Tuning a minibinder against a Neisseria adhesin

The target is an adhesin from Neisseria, or possibly one domain of it: MIAACATHIPASGFYADESYAKRSEGYDWVGIDIAQIDREHYRVTVNSRSDTNRPTCSGNFTARVVGRDTLQVDSEQGPFQLVFGKDSLTIDSEEDDRILYYFCRGGASLIGEYHKFR

The starting design is a 91-residue minibinder: MYLLKLKLPSGAYFTAVIKDGEVDVWIRKDGKAEELENSKVEYDKEKKIFYIYFNEKEIKDPKILEELKNRGELEEAPEDEKFDYRLIINQ

Folding the sequences together gives this model.
Amino acid sequence: MIAACATHIPASGFYADESYAKRSEGYDWVGIDIAQIDREHYRVTVNSRSDTNRPTCSGNFTARVVGRDTLQVDSEQGPFQLVFGKDSLTIDSEEDDRILYYFCRGGASLIGEYHKFR
Amino acid sequence: MYLLKLKLPSGAYFTAVIKDGEVDVWIRKDGKAEELENSKVEYDKEKKIFYIYFNEKEIKDPKILEELKNRGELEEAPEDEKFDYRLIINQ
Repeated sequence: MIAACATHIPASGFYADESYAKRSEGYDWVGIDIAQIDREHYRVTVNSRSDTNRPTCSGNFTARVVGRDTLQVDSEQGPFQLVFGKDSLTIDSEEDDRILYYFCRGGASLIGEYHKFR
Repeated sequence: MYLLKLKLPSGAYFTAVIKDGEVDVWIRKDGKAEELENSKVEYDKEKKIFYIYFNEKEIKDPKILEELKNRGELEEAPEDEKFDYRLIINQ
């Protein structure tokens, strides 16, 4: 597949922050599911702990491939990026990182590094 | 959206988020988080102060409550409010 030679983004995966491994101990965690929709688009789903009254973070986005290792989400609150590395991804926004708090509660954010679990 | 954080000596955070006409207040420490279910936030525009109202019973860790009381930003809530305390955060 020519697209595989042009990108370093897996067709699917689940990535989670460092707290995910301790989720049974009540640690607050965020996970990112990606699933390729077509050559240039991905579904990005935000999961978080569900043992509270309301989830810490949530979101369901369509992202565009904008580089060999980069997806961009053009959310209603503004754009943000997922940058992929070896078995990891990092979420930030070049434009305004405050939008990454909007999808979370209690001062959590989507900002940071997530490690592949699946 | 307003994001308010107060870092405590133990490393815990007392946080409040105000967005879309809603408020949530949390205690976060060492990757663990608990929401305070009964809380209120008020903003004094003239003084540029946020007041975060909460009840003592919602702070499950007594060390965190003691830390809040020792910072000087905590005071008893006014008598006509139905809360034990209010936390003062300068903008």

The target site is mostly loops. One stretch runs from Phe103 through Cys104, Arg105, Gly106 and Gly107 to Ala108, following the helical residues Arg98, Tyr101 and Tyr102. Arg49, Asn53, Arg54 and Thr56 form another part, and Glu25, Gly26, Tyr27 and Asp28 complete it.

Every structure and binding outcome here comes from computation, not experiment. Each trial mutates the template, meaning the best binder so far. The first template is the starting design, which has no reliable predicted placement on the target.

1. Leucine 3 to serine, aspartate 24 to valine, arginine 28 to valine and glutamate 37 to isoleucine together are predicted to reduce affinity. They remove a hydrophobic side chain from the binder's first strand and charges from its third strand and a loop. Neither version docks convincingly, so contacts cannot explain the loss.

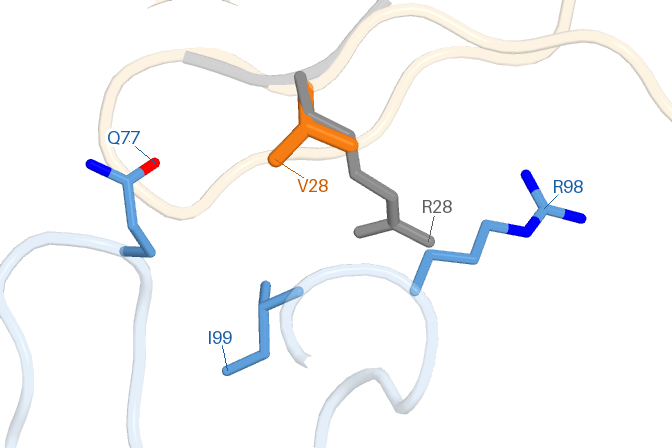
Arginine 28 to valine near target Gln77, Arg98 and Ile99, with the old binder overlaid on the new pose (old side chain gray, new one orange, target residues blue). Dashes in these pictures mark polar contacts in a single prediction; the description keeps to bonds found in a majority of the models.

2. With aspartate 24 to asparagine, the binder is expected to bind less avidly. This third-strand mutation keeps the side chain's size and removes its charge, but without a settled pose the cause stays unclear.

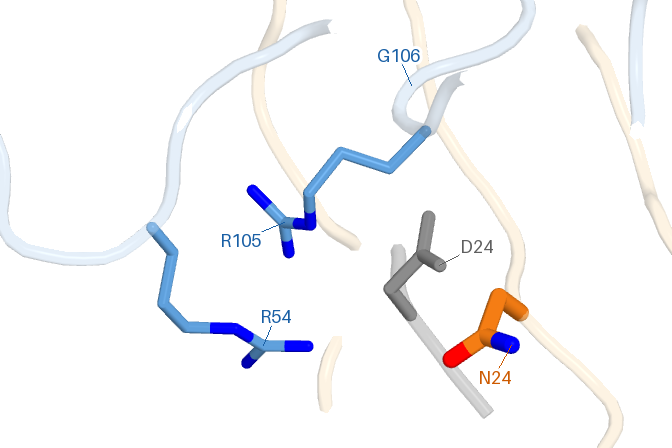
Aspartate 24 to asparagine, with target Arg54, Arg105 and Gly106.

3. Combining valine 17 to glutamate, aspartate 24 to glutamate, alanine 33 to serine and asparagine 90 to glycine is roughly neutral for predicted binding. In the variant, binder Glu24 forms a salt bridge with target Arg105, and Ser33, on the fourth strand, hydrogen-bonds to the backbone of target Gly106. Binder Glu17 only grazes target Cys104 and Gly107, while Gly90 makes no lasting contact. Plausible contacts bring no clear gain here, and the template stays.

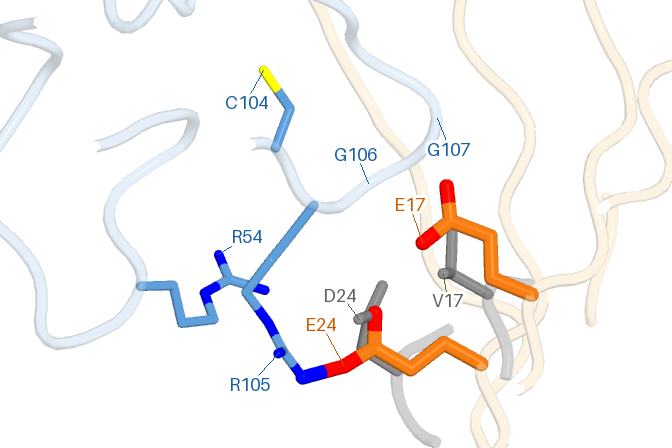
Aspartate 24 to glutamate and valine 17 to glutamate, with target Arg54 and Cys104 through Gly107.

4. Lysine 19 to alanine is computed to be an affinity-reducing change. It strips a long, positive side chain from the second strand. The binder's placement remains uncertain, leaving no contact to blame.

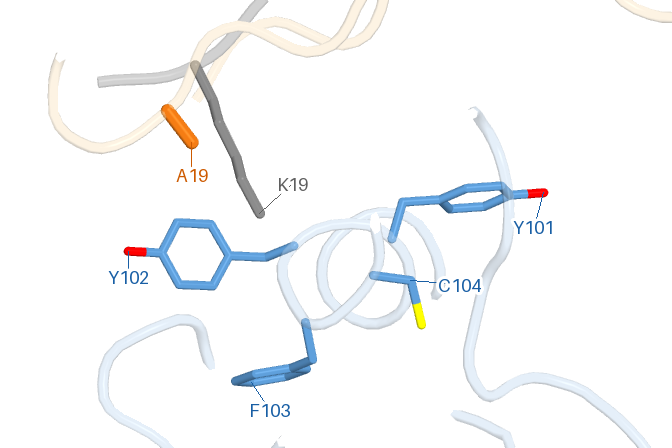
Lysine 19 to alanine, with target Tyr101 through Cys104.

5. With leucine 3 to glutamate, aspartate 20 to serine, aspartate 30 to leucine and lysine 32 to tyrosine, modelled binding weakens. Two binder loops lose acids, the first strand gains one, and the fourth gains an aromatic ring. No dependable pose emerges, and the four effects cannot be separated.

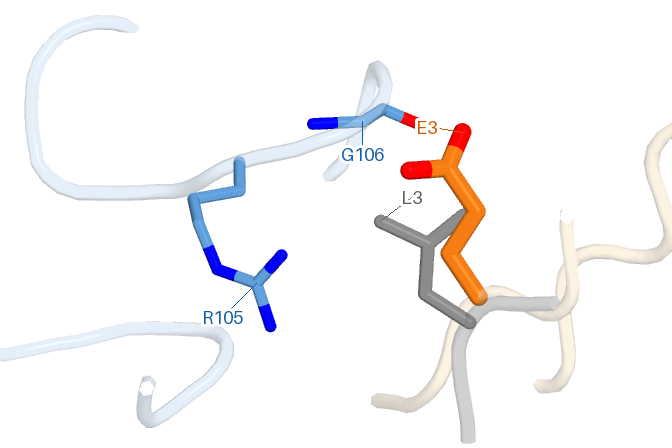
Leucine 3 to glutamate near target Arg105 and Gly106, with the old binder overlaid on the new pose.

6. Glutamate 35 to lysine is predicted to be unfavorable for binding. Reversing this fourth-strand charge might suit an arginine-rich site poorly, though there is no trustworthy pose to confirm that.

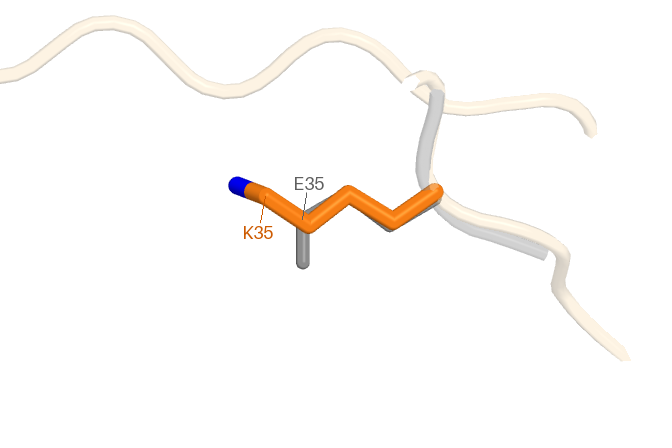
Glutamate 35 to lysine, with the old binder overlaid on the new pose and no target residue near enough to draw.

7. Glutamate 56 to glycine greatly enhances predicted affinity, and the variant becomes the template. Gly56 lies in a binder loop and makes no steady contact with the target, so its own contacts do not explain the gain. The binder as a whole, however, now has a defined pose, with its first four strands engaging the site.

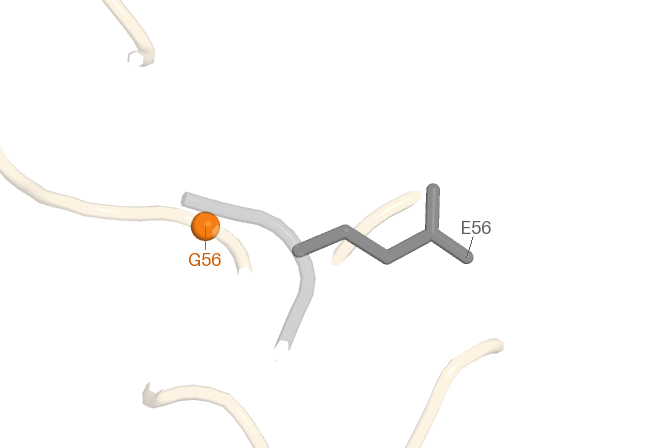
Glutamate 56 to glycine, with no target residue near enough to draw.

8. With aspartate 24 to glutamine, arginine 28 to tyrosine, aspartate 30 to alanine and glutamate 79 to lysine, the binder is expected to bind far less avidly. In the template, Asp24 and Arg28 hydrogen-bond to the backbone of target Gly106, and the Asp30 backbone bonds to target Tyr27. Binder Arg28 and Glu79 also form salt bridges with target Asp28 and Arg98, respectively. The variant loses its defined pose, plausibly because both charge pairs are broken, although no single mutation is isolated.

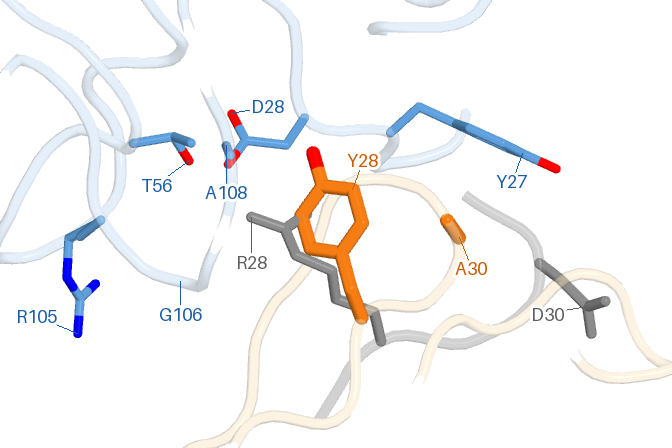
Arginine 28 to tyrosine and aspartate 30 to alanine, with target Tyr27, Asp28, Arg105 and Gly106.

9. Leucine 3 to tryptophan is strongly unfavorable for computed binding. The template's Leu3 rests against target Tyr101, whereas the variant cannot be placed reliably. Tryptophan is also hydrophobic, but its broad, rigid rings may not fit where leucine does.

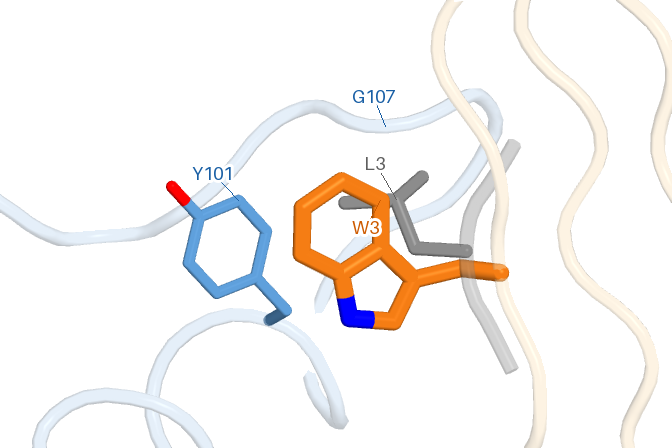
Leucine 3 to tryptophan, with target Tyr101 and Gly107.

10. Glutamate 35 to isoleucine sharply reduces predicted affinity. Binder Glu35 forms salt bridges with target Arg54 and Arg105, which a hydrocarbon side chain cannot do. That loss probably explains why the docking becomes uncertain.

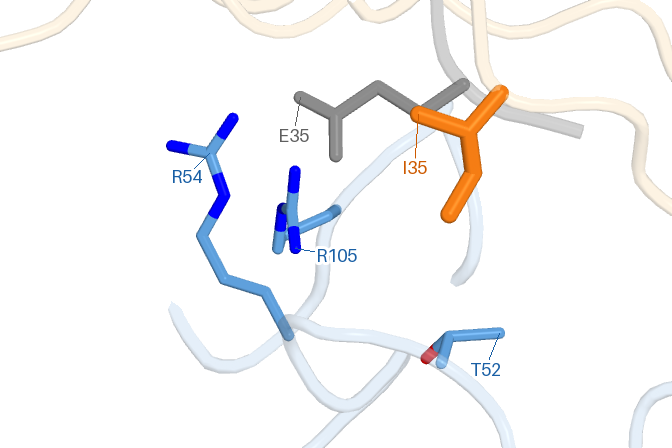
Glutamate 35 to isoleucine, with target Thr52, Arg54 and Arg105.

11. With glutamate 35 to glycine, the binder is modelled to bind much less avidly. The same salt bridges disappear, along with the defined pose. Since both a bulky replacement and a minimal one fail, the missing negative charge is the likely common cause.

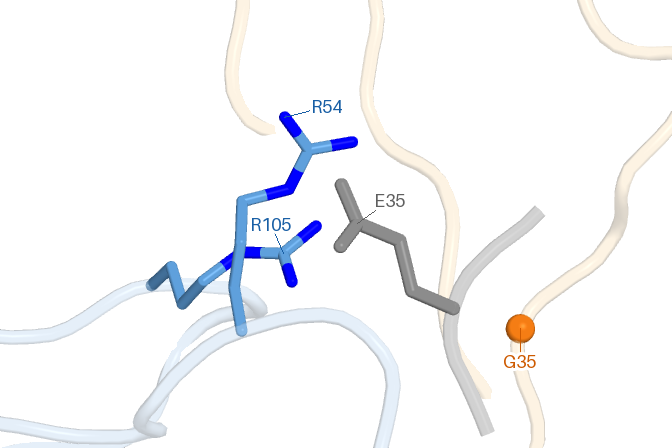
Glutamate 35 to glycine, with target Arg54 and Arg105.

12. Leucine 3 to alanine is predicted to be highly unfavorable for binding. Alanine is probably too short to reproduce leucine's packing against target Tyr101, and the pose becomes unreliable. Taken with the tryptophan result, this suggests a preference for a medium-sized hydrophobic side chain.

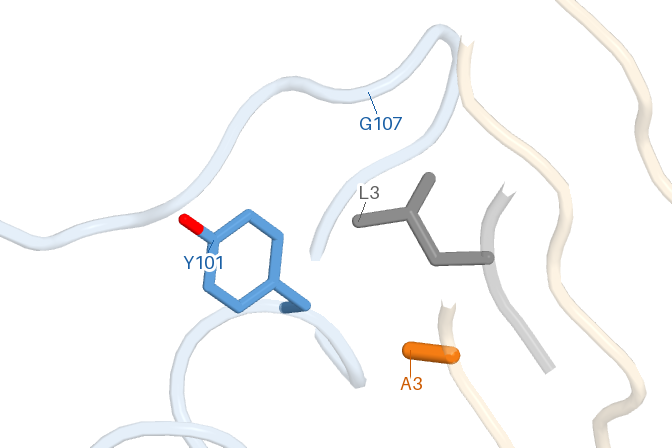
Leucine 3 to alanine, with target Tyr101 and Gly107.

13. Valine 17 to glutamine enhances computed affinity and is carried into the template. On the second strand, valine sits against target Gly106, while glutamine hydrogen-bonds to the backbone of target Cys104. Its longer, neutral amide seems well suited to exposed loop backbone. Binder Lys5 and Lys19 gain bonds to the target backbone at Gly107 and Cys104, respectively, and Thr15 settles against Gly107. In exchange, binder Asp30 loses its bond to target Tyr27, and Glu81 its salt bridge to target Arg98.

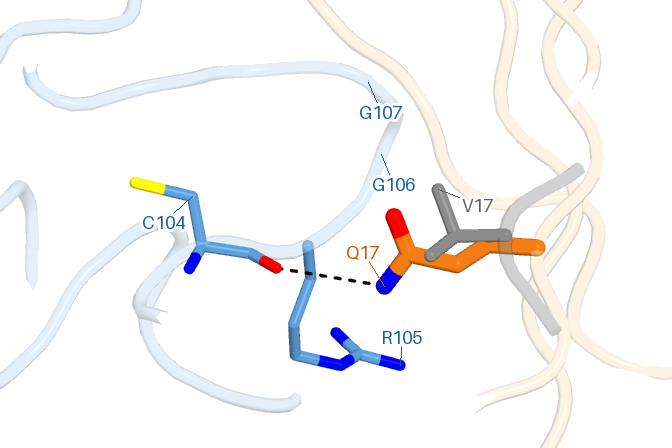
Valine 17 to glutamine, with target Cys104 through Gly107.

14. With aspartate 24 to asparagine, glutamate 34 to tryptophan, glutamate 37 to arginine and glycine 56 to glutamate, the binder is expected to bind more avidly, and all four enter the template. Asn24 gives up aspartate's salt bridge to target Arg105 but still lies against it and bonds to the Gly106 backbone. Trp34 and Arg37 merely brush target Arg49 and Asn53, respectively, and Glu56 has no lasting contact. Target Arg105 now pairs with binder Glu22 instead of Glu35, while binder Val23 and Lys32 gain hydrogen bonds to target Arg54 and Glu25. No one mutation can take the credit, and context evidently matters: Asn24 alone hurts the starting design, and Gly56 is dispensable here.

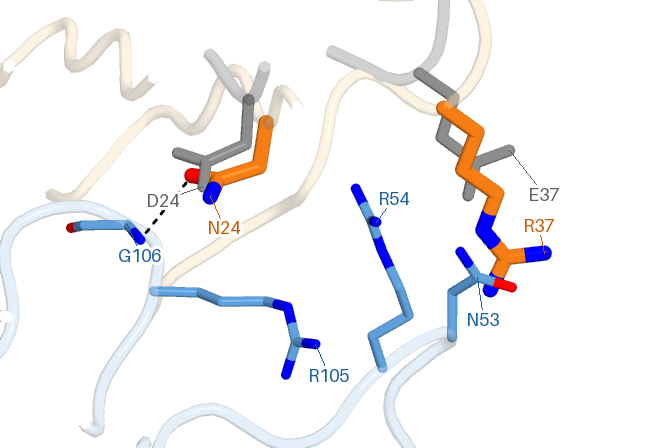
Aspartate 24 to asparagine and glutamate 37 to arginine, with target Asn53, Arg54, Arg105 and Gly106.

15. Methionine 1 to isoleucine is very unfavorable for modelled binding. At the binder's N-terminus, Met1 nestles against target Tyr101 and Tyr102, but the variant has no convincing placement. Flexible methionine may adapt to those rings in a way that shorter, branched isoleucine cannot.

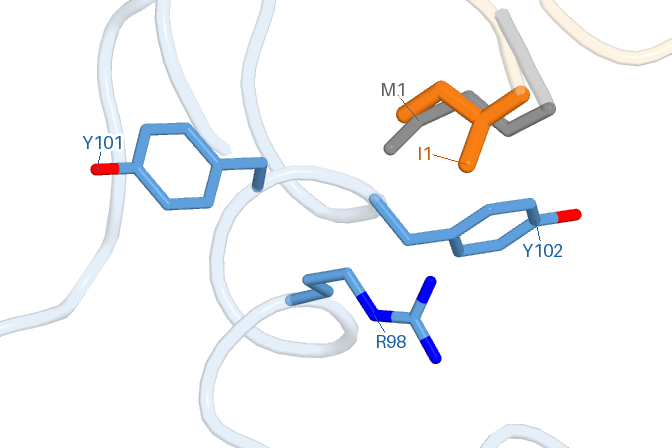
Methionine 1 to isoleucine, with target Arg98, Tyr101 and Tyr102.

16. Glutamine 17 to arginine greatly reduces predicted affinity. Arginine keeps the bond to the target Cys104 backbone and also presses against target Arg105, but the binder shifts. Its Lys5 gains contact with target Tyr101, while Thr15, Lys19 and Val23 lose contacts with target Gly106, Cys104 and Arg54, respectively. Extra bulk and positive charge beside Arg105 may be responsible.

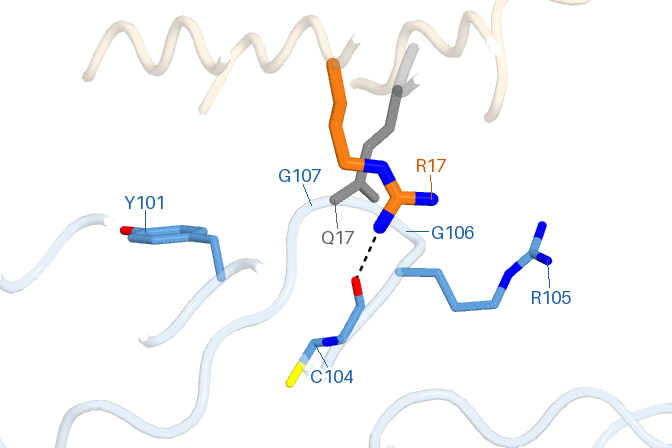
Glutamine 17 to arginine, with target Tyr101 and Cys104 through Gly107.

17. With glutamine 17 to glutamate, glutamate 22 to tyrosine, tryptophan 26 to leucine and glycine 31 to phenylalanine, the binder is computed to bind far less avidly. In the template, Gln17 bonds to target Cys104, Glu22 pairs with target Arg54 and Arg105, Trp26 covers target Thr56, Arg105 and Gly106, and Gly31 bonds backbone to backbone with target Asp28. The mutations remove a hydrogen-bond donor, a charge pairing and a broad ring, and add bulk to a loop. Any of these could account for the loss of a defined pose.

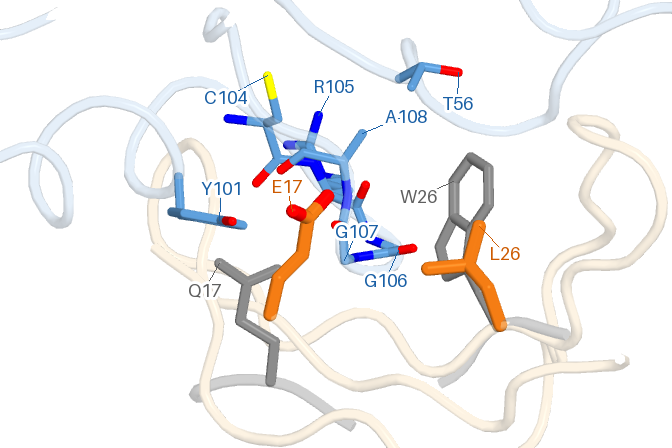
Tryptophan 26 to leucine and glutamine 17 to glutamate, overlaid on the template's pose, with target Thr56, Tyr101 and Cys104 through Ala108.

The best design overall comes from trial 14: MYLLKLKLPSGAYFTAQIKDGEVNVWIRKDGKAWELRNSKVEYDKEKKIFYIYFNEKEIKDPKILEELKNRGELEEAPEDEKFDYRLIINQ

It differs from the start by Gln17, Asn24, Trp34 and Arg37, since position 56 is glutamate again. Its predicted binding is far better, and its interface is modelled with confidence.

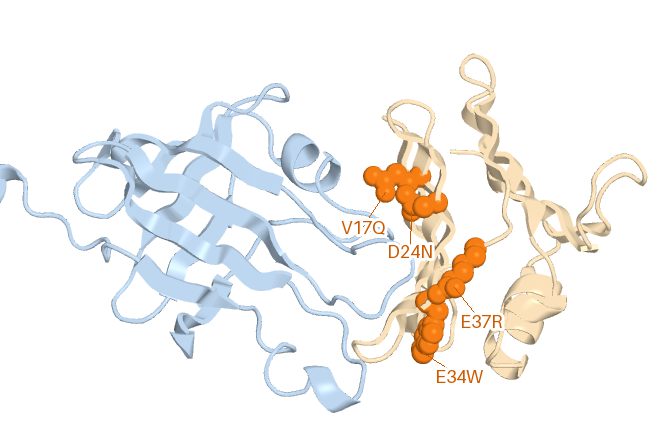
The final complex, with the target pale blue, the binder pale orange and side chains that differ from the start as orange spheres.

The predictions favor a binder that hydrogen-bonds to the target backbone from Cys104 to Gly107, here through Lys5, Thr15, Gln17, Lys19, Asn24 and Arg28. At binder position 17, a neutral amide does better than valine or arginine. They also favor complementary charges, with acids at binder positions 22 and 35 facing the target's arginines and Arg28 facing target Asp28. Packing comes from flexible Met1 and medium-sized Leu3 at the target's tyrosines, and from broad Trp26 over target Arg105. The evidence at binder positions 22, 26 and 28 is less direct, because they change only in groups.

The changes to avoid, by these predictions, are isoleucine at position 1, a much larger or smaller residue at 3, arginine at 17, alanine at 19 and loss of the acid at 35.